User: The target is an LPS-assembly lipoprotein from Alphaproteobacteria, and the binder is an antibody Fv.

Target: MWLFDRRTLLILTAAALTGCGFAPAYGPSGPAAQLLDGVTVDAPKTRDEQLLVQELETRLGRTDQGRFELGYVLSFAEKRMAVTADNITTRFNLVGTVEYALRNPDDGTVLTKGSVSSFTGYSTTSSTVATLASERDARRRLATILADQIVTRLIAASPGLPE

Starting design: VH: EVQLVQSGAEVKKPGESLKISCKGSGYDFTYRSIGWVRQMPGKGLEWMGMISLHNMSTRYSPSFQGQVTISADKSITTAYLQWSSLKASDTAMYYCARLRFRPRGGKGTPWGQGTLVTVSS VL: DIVMTQTPLSSPVTLGQPASISCRSSQSNTDPLNPFTLSWLQQRPGQPPRLLIYKDDPGASGVPDRFSGSGAGTDFTLKISRVEAEDVGVYYCMQNREGLATFGGGTKVEIK

In silico complex, binder last:
């Protein structure tokens, strides 16, 4: 610890409690405050999209009257990562990509857009039920990672958003 | 509760000017859009154009470009529809409306009550 | 730009029976990053229009469950599962993309 360097402590810890540090991204003075309860996420049409939307709404709040609308194109793909000598796959990577756009809901103007990608893995077992449960868990974890990435991108873009 | 209240009915002669209003209340309109819709007697709905209150930009349907002026006073959340020289064919009911969906049951996208404009000699 | 073609022009329906109204767009709504918004409006006799269905909204509180909207691409449908006397009026589809909206020609629903 620095003998007098409180700036290092403020940078490395949650300085909001001291009243002289950085506000959280959703704090009243933060540029991202308009995102909290301000984004209407497009309704999902698939199970994987339901997972993504649930995580996005957990982070952003849920509203049907948002100042912004969030659209997306979600793609999951499986890749075989381990195969036995008998050509039996024992591990998969699940790769996900989301292209997203944040729009003005009244006129449809794109305010910011981007693409995020990540992956998770799961293993097969001798039990079909356990393998399906592992796959479902991997899909949920991937949706969580992708949602976190999207929210991070929206927060980073928030200083350039209207108002 | 969100409301759009329009100015009263007008009876005019051809060649006269007219400016009708649509006042929003009960919600913040500072980043919303207000559109104008014409309904000629016995006819369907026609989109005229809209104004975005956050940047004061306007967009007109091609059929109405140059035929009317859409404007607003953001300080009183009021949109306007204006003719410089009315024609008998401008006789119609005029509605203002918000473009964005709201939940039904009192929180949906509001429509104004309408302003009847009658242009006759 | 986007022409909305609505059918039928008139839909006389017996009380308690279903009604179905179709709307076809001249352009496909296939880009989830730049969609047009499809809405259904109801105009009762002598009244201003009101919003009935917005986009893929499953119906909010205060909207009878008998109204439902569906469709994708160029073809959209409003269904009334059991028509009631209060449903008499003219129904319009409306698309909106970037503040340039267009309406279908309207469908008059009436009790026969």
């Amino acid at each position: 610890m620095w003998l007098f360097d409180r700036r290092t402590l403020l940078i490395l810890t949650a300085a909001a409690l001291t009243g002289c540090g950085f506000a959280p991204a959703y704090g009243p003075s933060g540029p991202a405050a308009q995102l909290l309860d301000g984004v209407t996420v497009d309704a999902p049409k698939t199970r994987d999209e339901q997972l993504l939307v649930q995580e996005l709404e957990t982070r952003l709040g849920r509203t049907d009257q948002g100042r912004f609308e969030l659209g997306y194109v979600l793609s999951f793909a499986e890749k075989r990562m381990a195969v036995t000598a008998d050509n039996i796959t024992t591990r998969f990577n699940l790769v996900g990509t989301v292209e997203y756009a944040l729009r003005n809901p009244d006129d449809g103007t794109v305010l910011t857009k981007g693409s995020v990608s990540s992956f998770t893995g799961y293993s097969t077992t001798s039990s079909t039920v356990a393998t399906l449960a592992s796959e479902r868990d991997a899909r949920r974890r991937l949706a969580t990672i992708l949602a976190d990435q999207i929210v991070t991108r929206l927060i980073a873009a928030s200083p350039g958003l209207p108002e | 509760e969100v409301q759009l209240v329009q100015s009263g009915a007008e009876v005019k002669k051809p060649g006269e000017s007219l400016k009708i209003s649509c006042k929003g209340s009960g919600y913040d309109f500072t980043y919303r859009s207000i559109g104008w819709v014409r309904q000629m007697p016995g006819k369907g709905l026609e989109w005229m154009g809209m104004i975005s209150l956050h940047n004061m930009s306007t967009r007109y349907s091609p059929s109405f470009q140059g035929q009317v002026t859409i404007s607003a006073d953001k300080s009183i959340t009021t949109a306007y529809l204006q003719w410089s020289s009315l024609k008998a064919s401008d006789t119609a009911m005029y509605y203002c409306a918000r473009l964005r969906f709201r939940p039904r049951g009192g929180k949906g996208t509001p429509w104004g009550q309408g302003t009847l404009v009658t242009v006759s000699s | 730009d986007i022409v909305m073609t609505q059918t039928p022009l008139s839909s006389p329906v017996t009380l308690g029976q279903p009604a179905s109204i179709s709307c076809r767009s001249s352009q496909s709504n296939t880009d989830p990053l730049n969609p047009f918004t499809l809405s259904w409006l109801q105009q009762r006799p002598g009244q201003p229009p009101r919003l009935l269905i917005y986009k893929d909204d499953p119906g909010a509180s205060g909207v009878p469950d008998r109204f439902s909207g569906s469709g994708a691409g160029t073809d959209f449908t409003l269904k009334i599962s059991r028509v009631e006397a209060e449903d008499v009026g003219v129904y319009y589809c409306m698309q909106n993309r970037e503040g340039l909206a267009t309406f279908g020609g309207g469908t008059k629903v009436e009790i026969k």

How does this design sit on the target?

Reply: Light-chain Leu33 lies against the target's strands, while light-chain Lys55 forms salt bridges with target Asp42 and Glu69. Both chains meet the target loop around Asp106 and Asp107, and heavy-chain Tyr31 rests on target Arg67. Numbering runs sequentially along each chain. All structures and binding outcomes here are computed predictions, not measurements. Each variant is compared with the template, the best design so far.

User: What does heavy-chain Thr30His do?

Reply: Thr30, in CDR-H1, only grazes target Glu163. The substitution is predicted to be tolerated, leaving the template unchanged. Histidine finds no lasting partner, and heavy-chain His54 loses its hydrogen bond to target Asn104 at no evident cost.

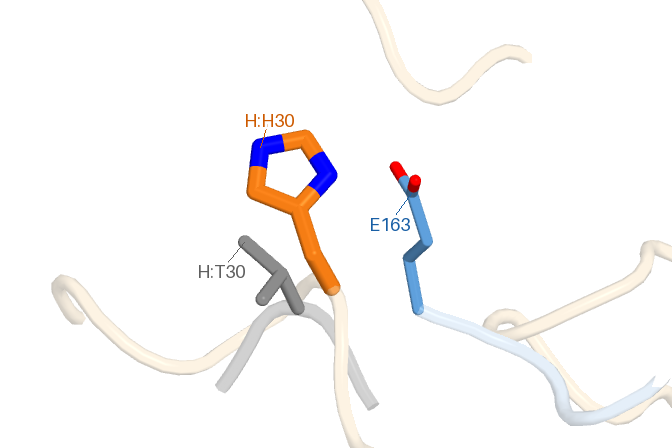
Heavy-chain Thr30His beside target Glu163, with the old side chain gray, the new one orange and the target's residues blue. The close-ups each come from a single predicted structure, whose polar contacts are dashed; the discussion ignores those that don't recur across predictions.

User: And light-chain Leu33Tyr?

Reply: This CDR-L1 leucine nestles against target Tyr72, Val73, Glu99, Tyr100 and Ala101. The variant is about level by the score, so leucine stays. Tyrosine instead meets target Glu99 and Lys113 and hydrogen-bonds to the Gly114 backbone. These contacts, with a new salt bridge from light-chain Asp56 to target Lys45, may offset the lost packing.

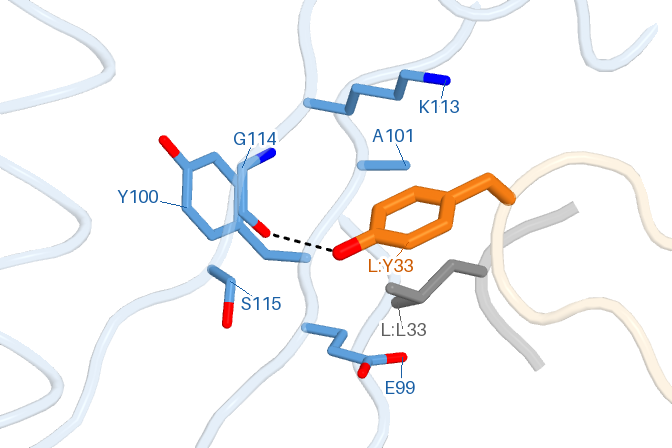
Light-chain Leu33Tyr with target Glu99, Ala101, Lys113 and Gly114, the old binder overlaid on the new pose.

User: What about heavy-chain Lys107Asn?

Reply: Lys107, in CDR-H3, has no stable contact with the target. The prediction is neutral, and the template stands. Asparagine makes none either, which probably explains why removing the charge matters little.

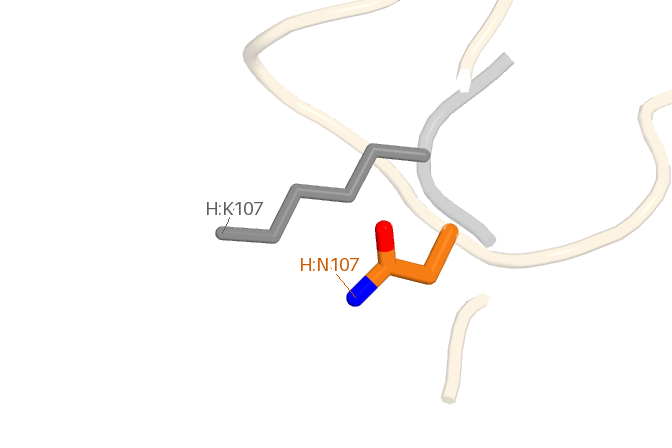
Heavy-chain Lys107Asn, the old binder overlaid on the new pose, with no target residue near enough to draw.

User: How does heavy-chain Arg100Tyr fare?

Reply: Arg100, in CDR-H3, forms a salt bridge with target Glu69 and leans on Pro105 and Asp106. The variant is superior by the score and becomes the template. Tyrosine gives up the salt bridge but keeps both loop contacts, and heavy-chain Arg104 now reaches target Gln65. A rigid ring may suit this loop surface better than a flexible, charged chain.

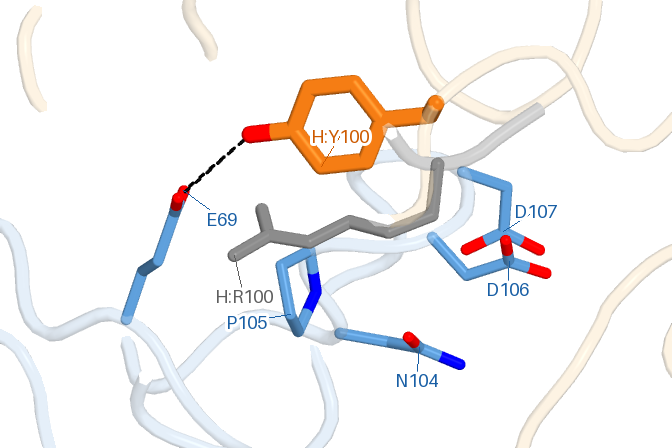
Heavy-chain Arg100Tyr with target Glu69, Pro105 and Asp106, the old binder overlaid on the new pose.

User: What happens with light-chain Glu98Asp?

Reply: In the current template, this CDR-L3 glutamate just brushes target Asp107, Gly108 and Thr109. Aspartate brings a predicted gain and is carried forward. Its backbone hydrogen-bonds to that of target Gly108, while heavy-chain Arg32 gains contact with target Asp106 and light-chain Asn34 with target Val110. Since the charge is the same, the shorter side chain probably lets the loops settle closer together.

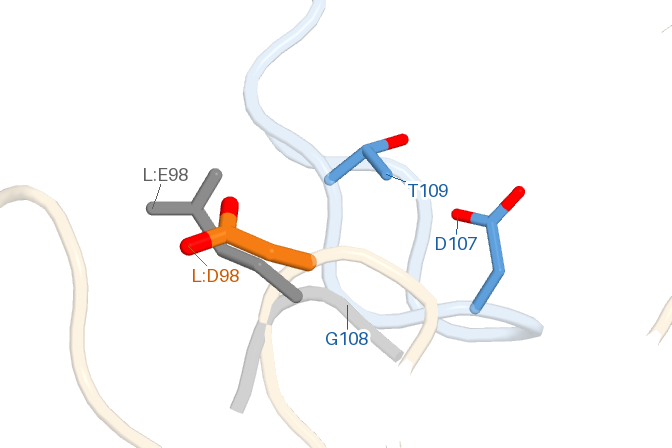
Light-chain Glu98Asp with target Asp107, Gly108 and Thr109.

User: And light-chain Pro35Tyr?

Reply: Pro35, in CDR-L1, rests against target Arg103. The substitution is predicted to be severely damaging, so proline remains. Tyrosine still touches Arg103 and adds a backbone hydrogen bond to it, but light-chain Pro32 loses its own bond there. The light-chain contacts from Asn34 to target Val110 and from Asp98 to target Gly108 also disappear. Proline's restricted backbone may hold the loop in a shape its neighbors depend on.

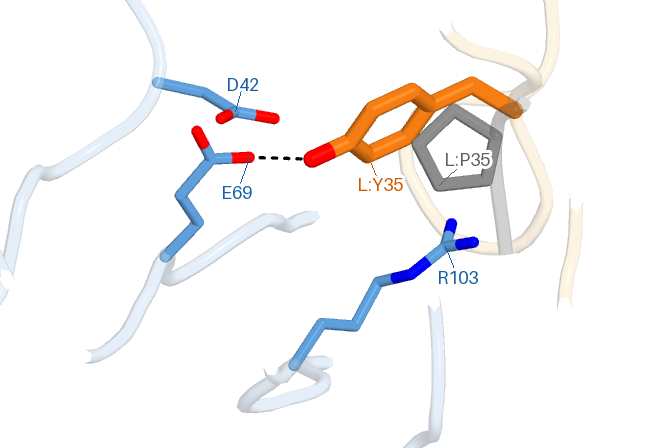
Light-chain Pro35Tyr with target Asp42, Glu69 and Arg103.

User: What does light-chain Leu33Tyr do on this template?

Reply: Leucine still contacts target Tyr72, Val73 and Glu99 through Ala101. Here the variant is inferior by the score and is set aside. Tyrosine lies against target Glu99, Lys113 and Gly114, and the pose shifts. Hydrogen bonds vanish between heavy-chain Ser33 and target Asp107, and between light-chain Pro32 and target Arg103. This template apparently has more to lose from accommodating the ring than the starting design does.

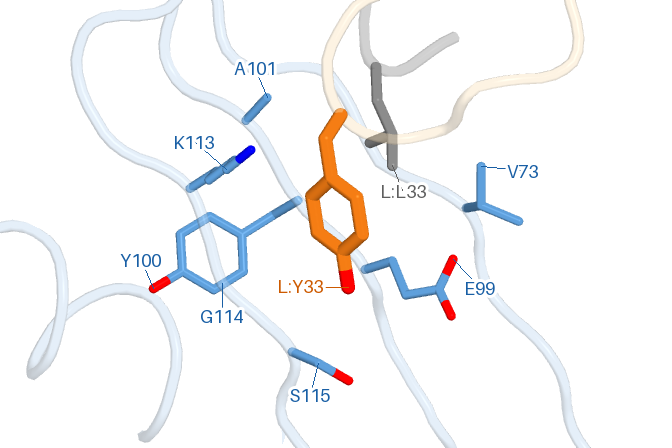
Light-chain Leu33Tyr with target Val73, Glu99, Ala101, Lys113 and Gly114.

User: How about light-chain Leu33Phe?

Reply: This replaces the same leucine on the same strand patch. The result is a predicted loss, and the template keeps leucine. Phenylalanine also moves to target Glu99, Lys113 and Gly114, with a shifted pose and the same hydrogen bonds missing. That suggests the difficulty on this template is aromatic bulk rather than tyrosine's hydroxyl.

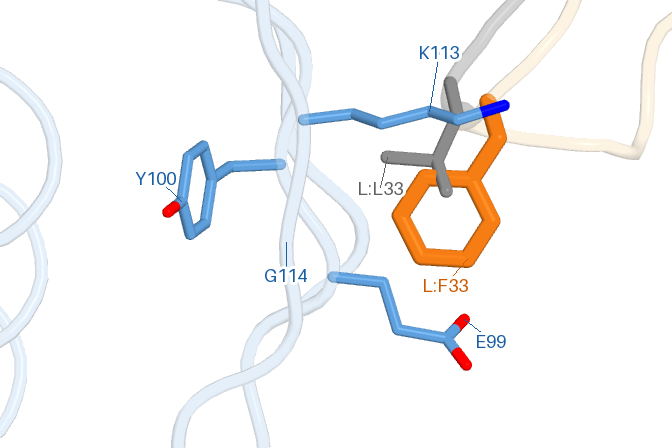
Light-chain Leu33Phe with target Glu99, Tyr100, Lys113 and Gly114, the old binder overlaid on the new pose.

User: What about light-chain Asn34Tyr?

Reply: Asn34, next along CDR-L1, touches target Val110. Tyrosine is predicted to be advantageous and joins the template. It keeps that contact and hydrogen-bonds to target Lys113, plausibly because the ring can cover valine while carrying a polar group farther out. Some contacts elsewhere drop away, but heavy-chain Phe101 gains a hydrogen bond to the backbone of target Asp106, and light-chain Asn96 to that of target Asp107.

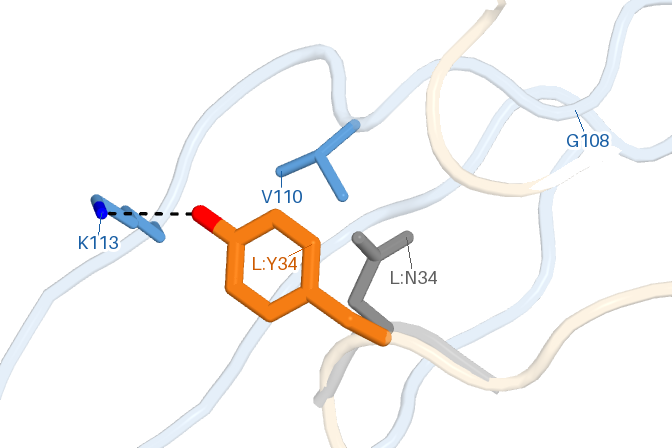
Light-chain Asn34Tyr with target Gly108, Val110 and Lys113.

User: And heavy-chain Tyr31Lys?

Reply: In this template, Tyr31 of CDR-H1 no longer has a consistent target partner. The lysine variant is superior by the score and takes over as the template. Lys31 forms a salt bridge with target Glu163, so the likely benefit is a charge pair at a previously idle position.

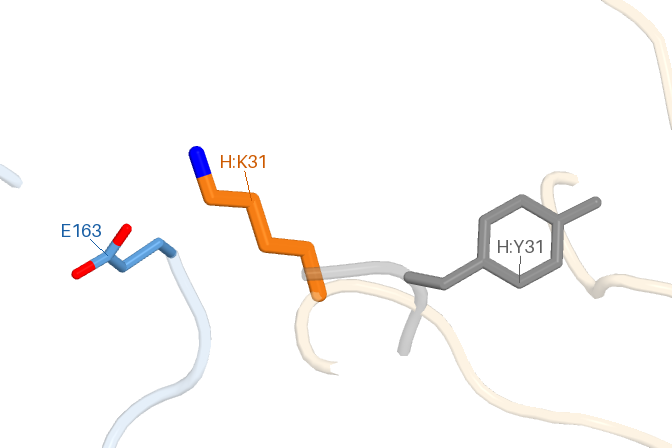
Heavy-chain Tyr31Lys with target Glu163.

User: How does heavy-chain Ser33Tyr turn out?

Reply: This CDR-H1 serine sits against target Asp107 and hydrogen-bonds to it. The predicted loss is large, and serine is retained. Tyrosine touches Asp107 without the bond, heavy-chain Met50 parts from target Asp107 and Thr109, and heavy-chain Arg59 also leaves that threonine. The ring seems too big for a close-fitting polar site.

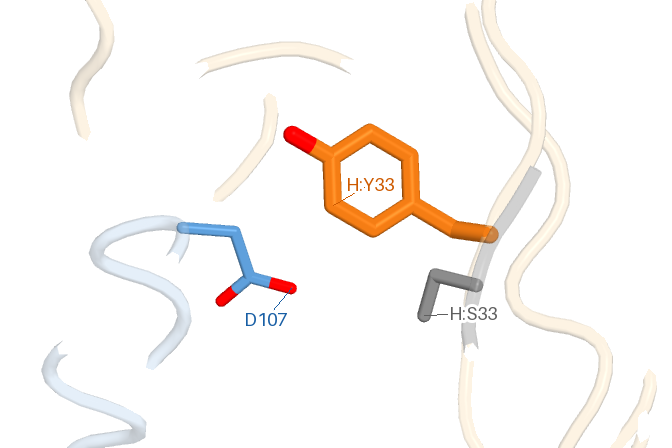
Heavy-chain Ser33Tyr with target Asp107.

User: What does heavy-chain Arg104Ser do?

Reply: Arg104, in CDR-H3, makes no persistent target contact in this template. Serine is predicted to be tolerated but is not adopted. It also stays clear of the target, and the loss of a hydrogen bond from heavy-chain Arg102 to the target Gly66 backbone appears to matter little.

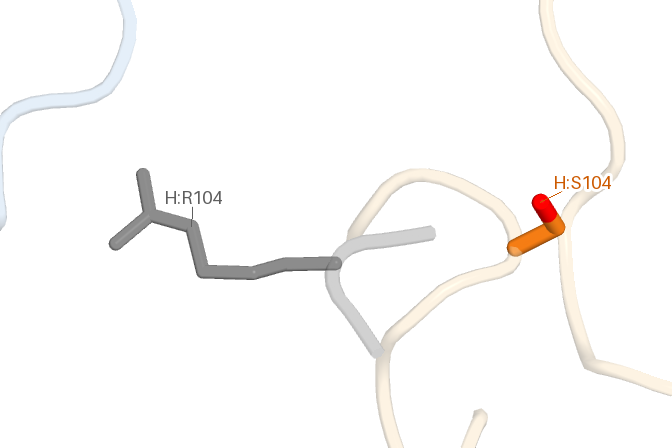
Heavy-chain Arg104Ser, the old binder overlaid on the new pose, with no target residue near enough to draw.

User: What about light-chain Tyr34Arg?

Reply: Tyr34 covers target Val110 and hydrogen-bonds to Lys113. Arginine is far inferior by the score, so tyrosine stays. The new side chain holds no stable contact, and heavy-chain packing against target Asp107 and Thr109 thins. A positive charge is probably unwelcome beside target Lys113, and arginine may cover valine poorly.

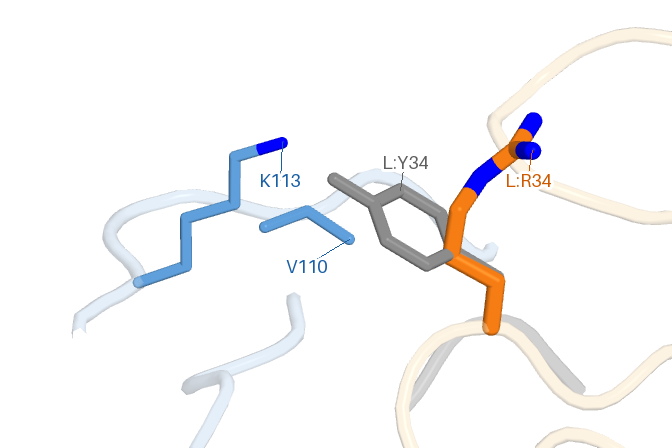
Light-chain Tyr34Arg with target Val110 and Lys113.

User: And light-chain Gly59Arg?

Reply: Gly59, in CDR-L2, has no regular contact with the target. Neither gain nor loss is predicted, and the template is unchanged. Arginine finds no partner either. Elsewhere, heavy-chain Phe101 and Arg102 gain packing while heavy-chain Met50 loses it, changes that may cancel.

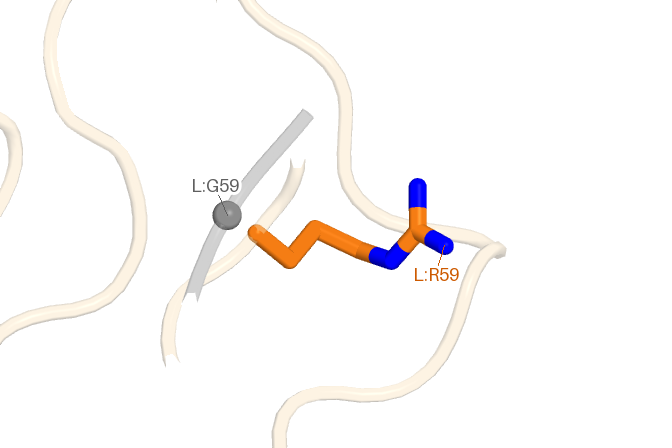
Light-chain Gly59Arg, the old binder overlaid on the new pose, with no target residue near enough to draw.

User: What happens with light-chain Leu33Glu?

Reply: Leucine spans target Tyr72, Val73, Glu99, Tyr100 and Ala101. Glutamate is predicted to be strongly damaging and is not kept. The variant cannot be placed reliably on the target, so its contacts offer no explanation. Chemically, a negative charge would be expected to fit poorly on a largely nonpolar patch beside target Glu99.

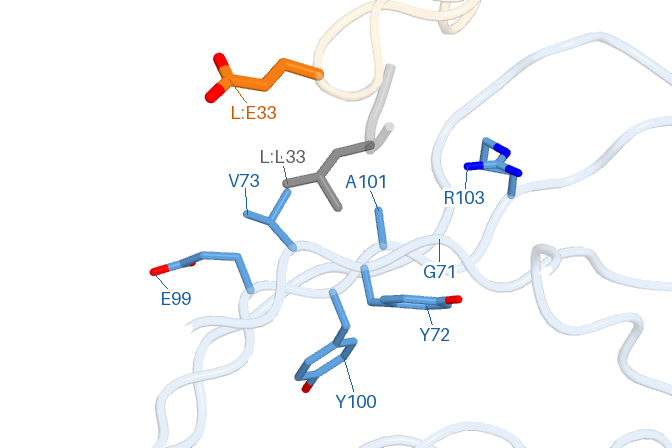
Light-chain Leu33Glu with target Tyr72, Val73, Glu99, Tyr100 and Ala101, the variant overlaid on the earlier design's pose.

User: Which design is best overall?

Reply: It combines heavy-chain Tyr31Lys + Arg100Tyr with light-chain Asn34Tyr + Glu98Asp. It is far superior to the starting design by the score, and its interface is predicted with confidence.

Final design: VH: EVQLVQSGAEVKKPGESLKISCKGSGYDFTKRSIGWVRQMPGKGLEWMGMISLHNMSTRYSPSFQGQVTISADKSITTAYLQWSSLKASDTAMYYCARLYFRPRGGKGTPWGQGTLVTVSS VL: DIVMTQTPLSSPVTLGQPASISCRSSQSNTDPLYPFTLSWLQQRPGQPPRLLIYKDDPGASGVPDRFSGSGAGTDFTLKISRVEAEDVGVYYCMQNRDGLATFGGGTKVEIK

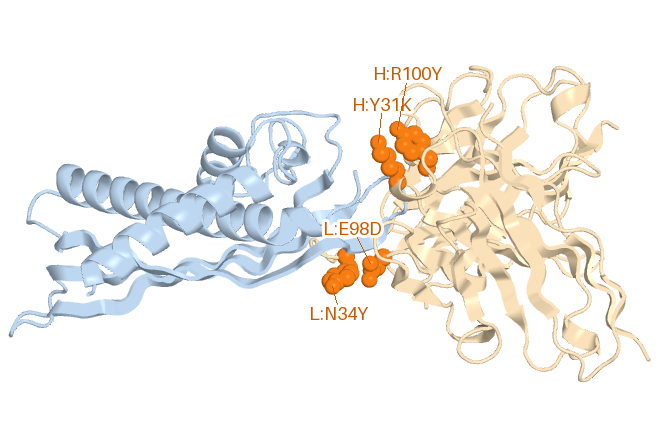
The whole final complex, with the target pale blue, the binder pale orange and the side chains that differ from the start as orange spheres.

User: What does this target want from a binder?

Reply: On the target's strands, the predictions favor three light-chain neighbors: a medium-sized aliphatic Leu33 against target Val73 and Ala101, a Tyr34 that combines packing at target Val110 with a hydrogen bond to Lys113, and a rigid Pro35 beside target Arg103.

Around the target's Pro105 to Gly108 stretch, they favor a small hydrogen-bonding serine at heavy-chain 33, tyrosine over arginine at heavy-chain 100, and the shorter acid at light-chain 98. A positive lysine at heavy-chain 31 complements target Glu163. The substitutions at heavy-chain 30, 104 and 107 and light-chain 59, which engage the target little or not at all, make little predicted difference.

The predictions argue against tyrosine at heavy-chain 33 or light-chain 35, arginine at light-chain 34, and glutamate at light-chain 33. Aromatic rings at light-chain 33 are at best tolerated, and whether they are depends on the rest of the binder.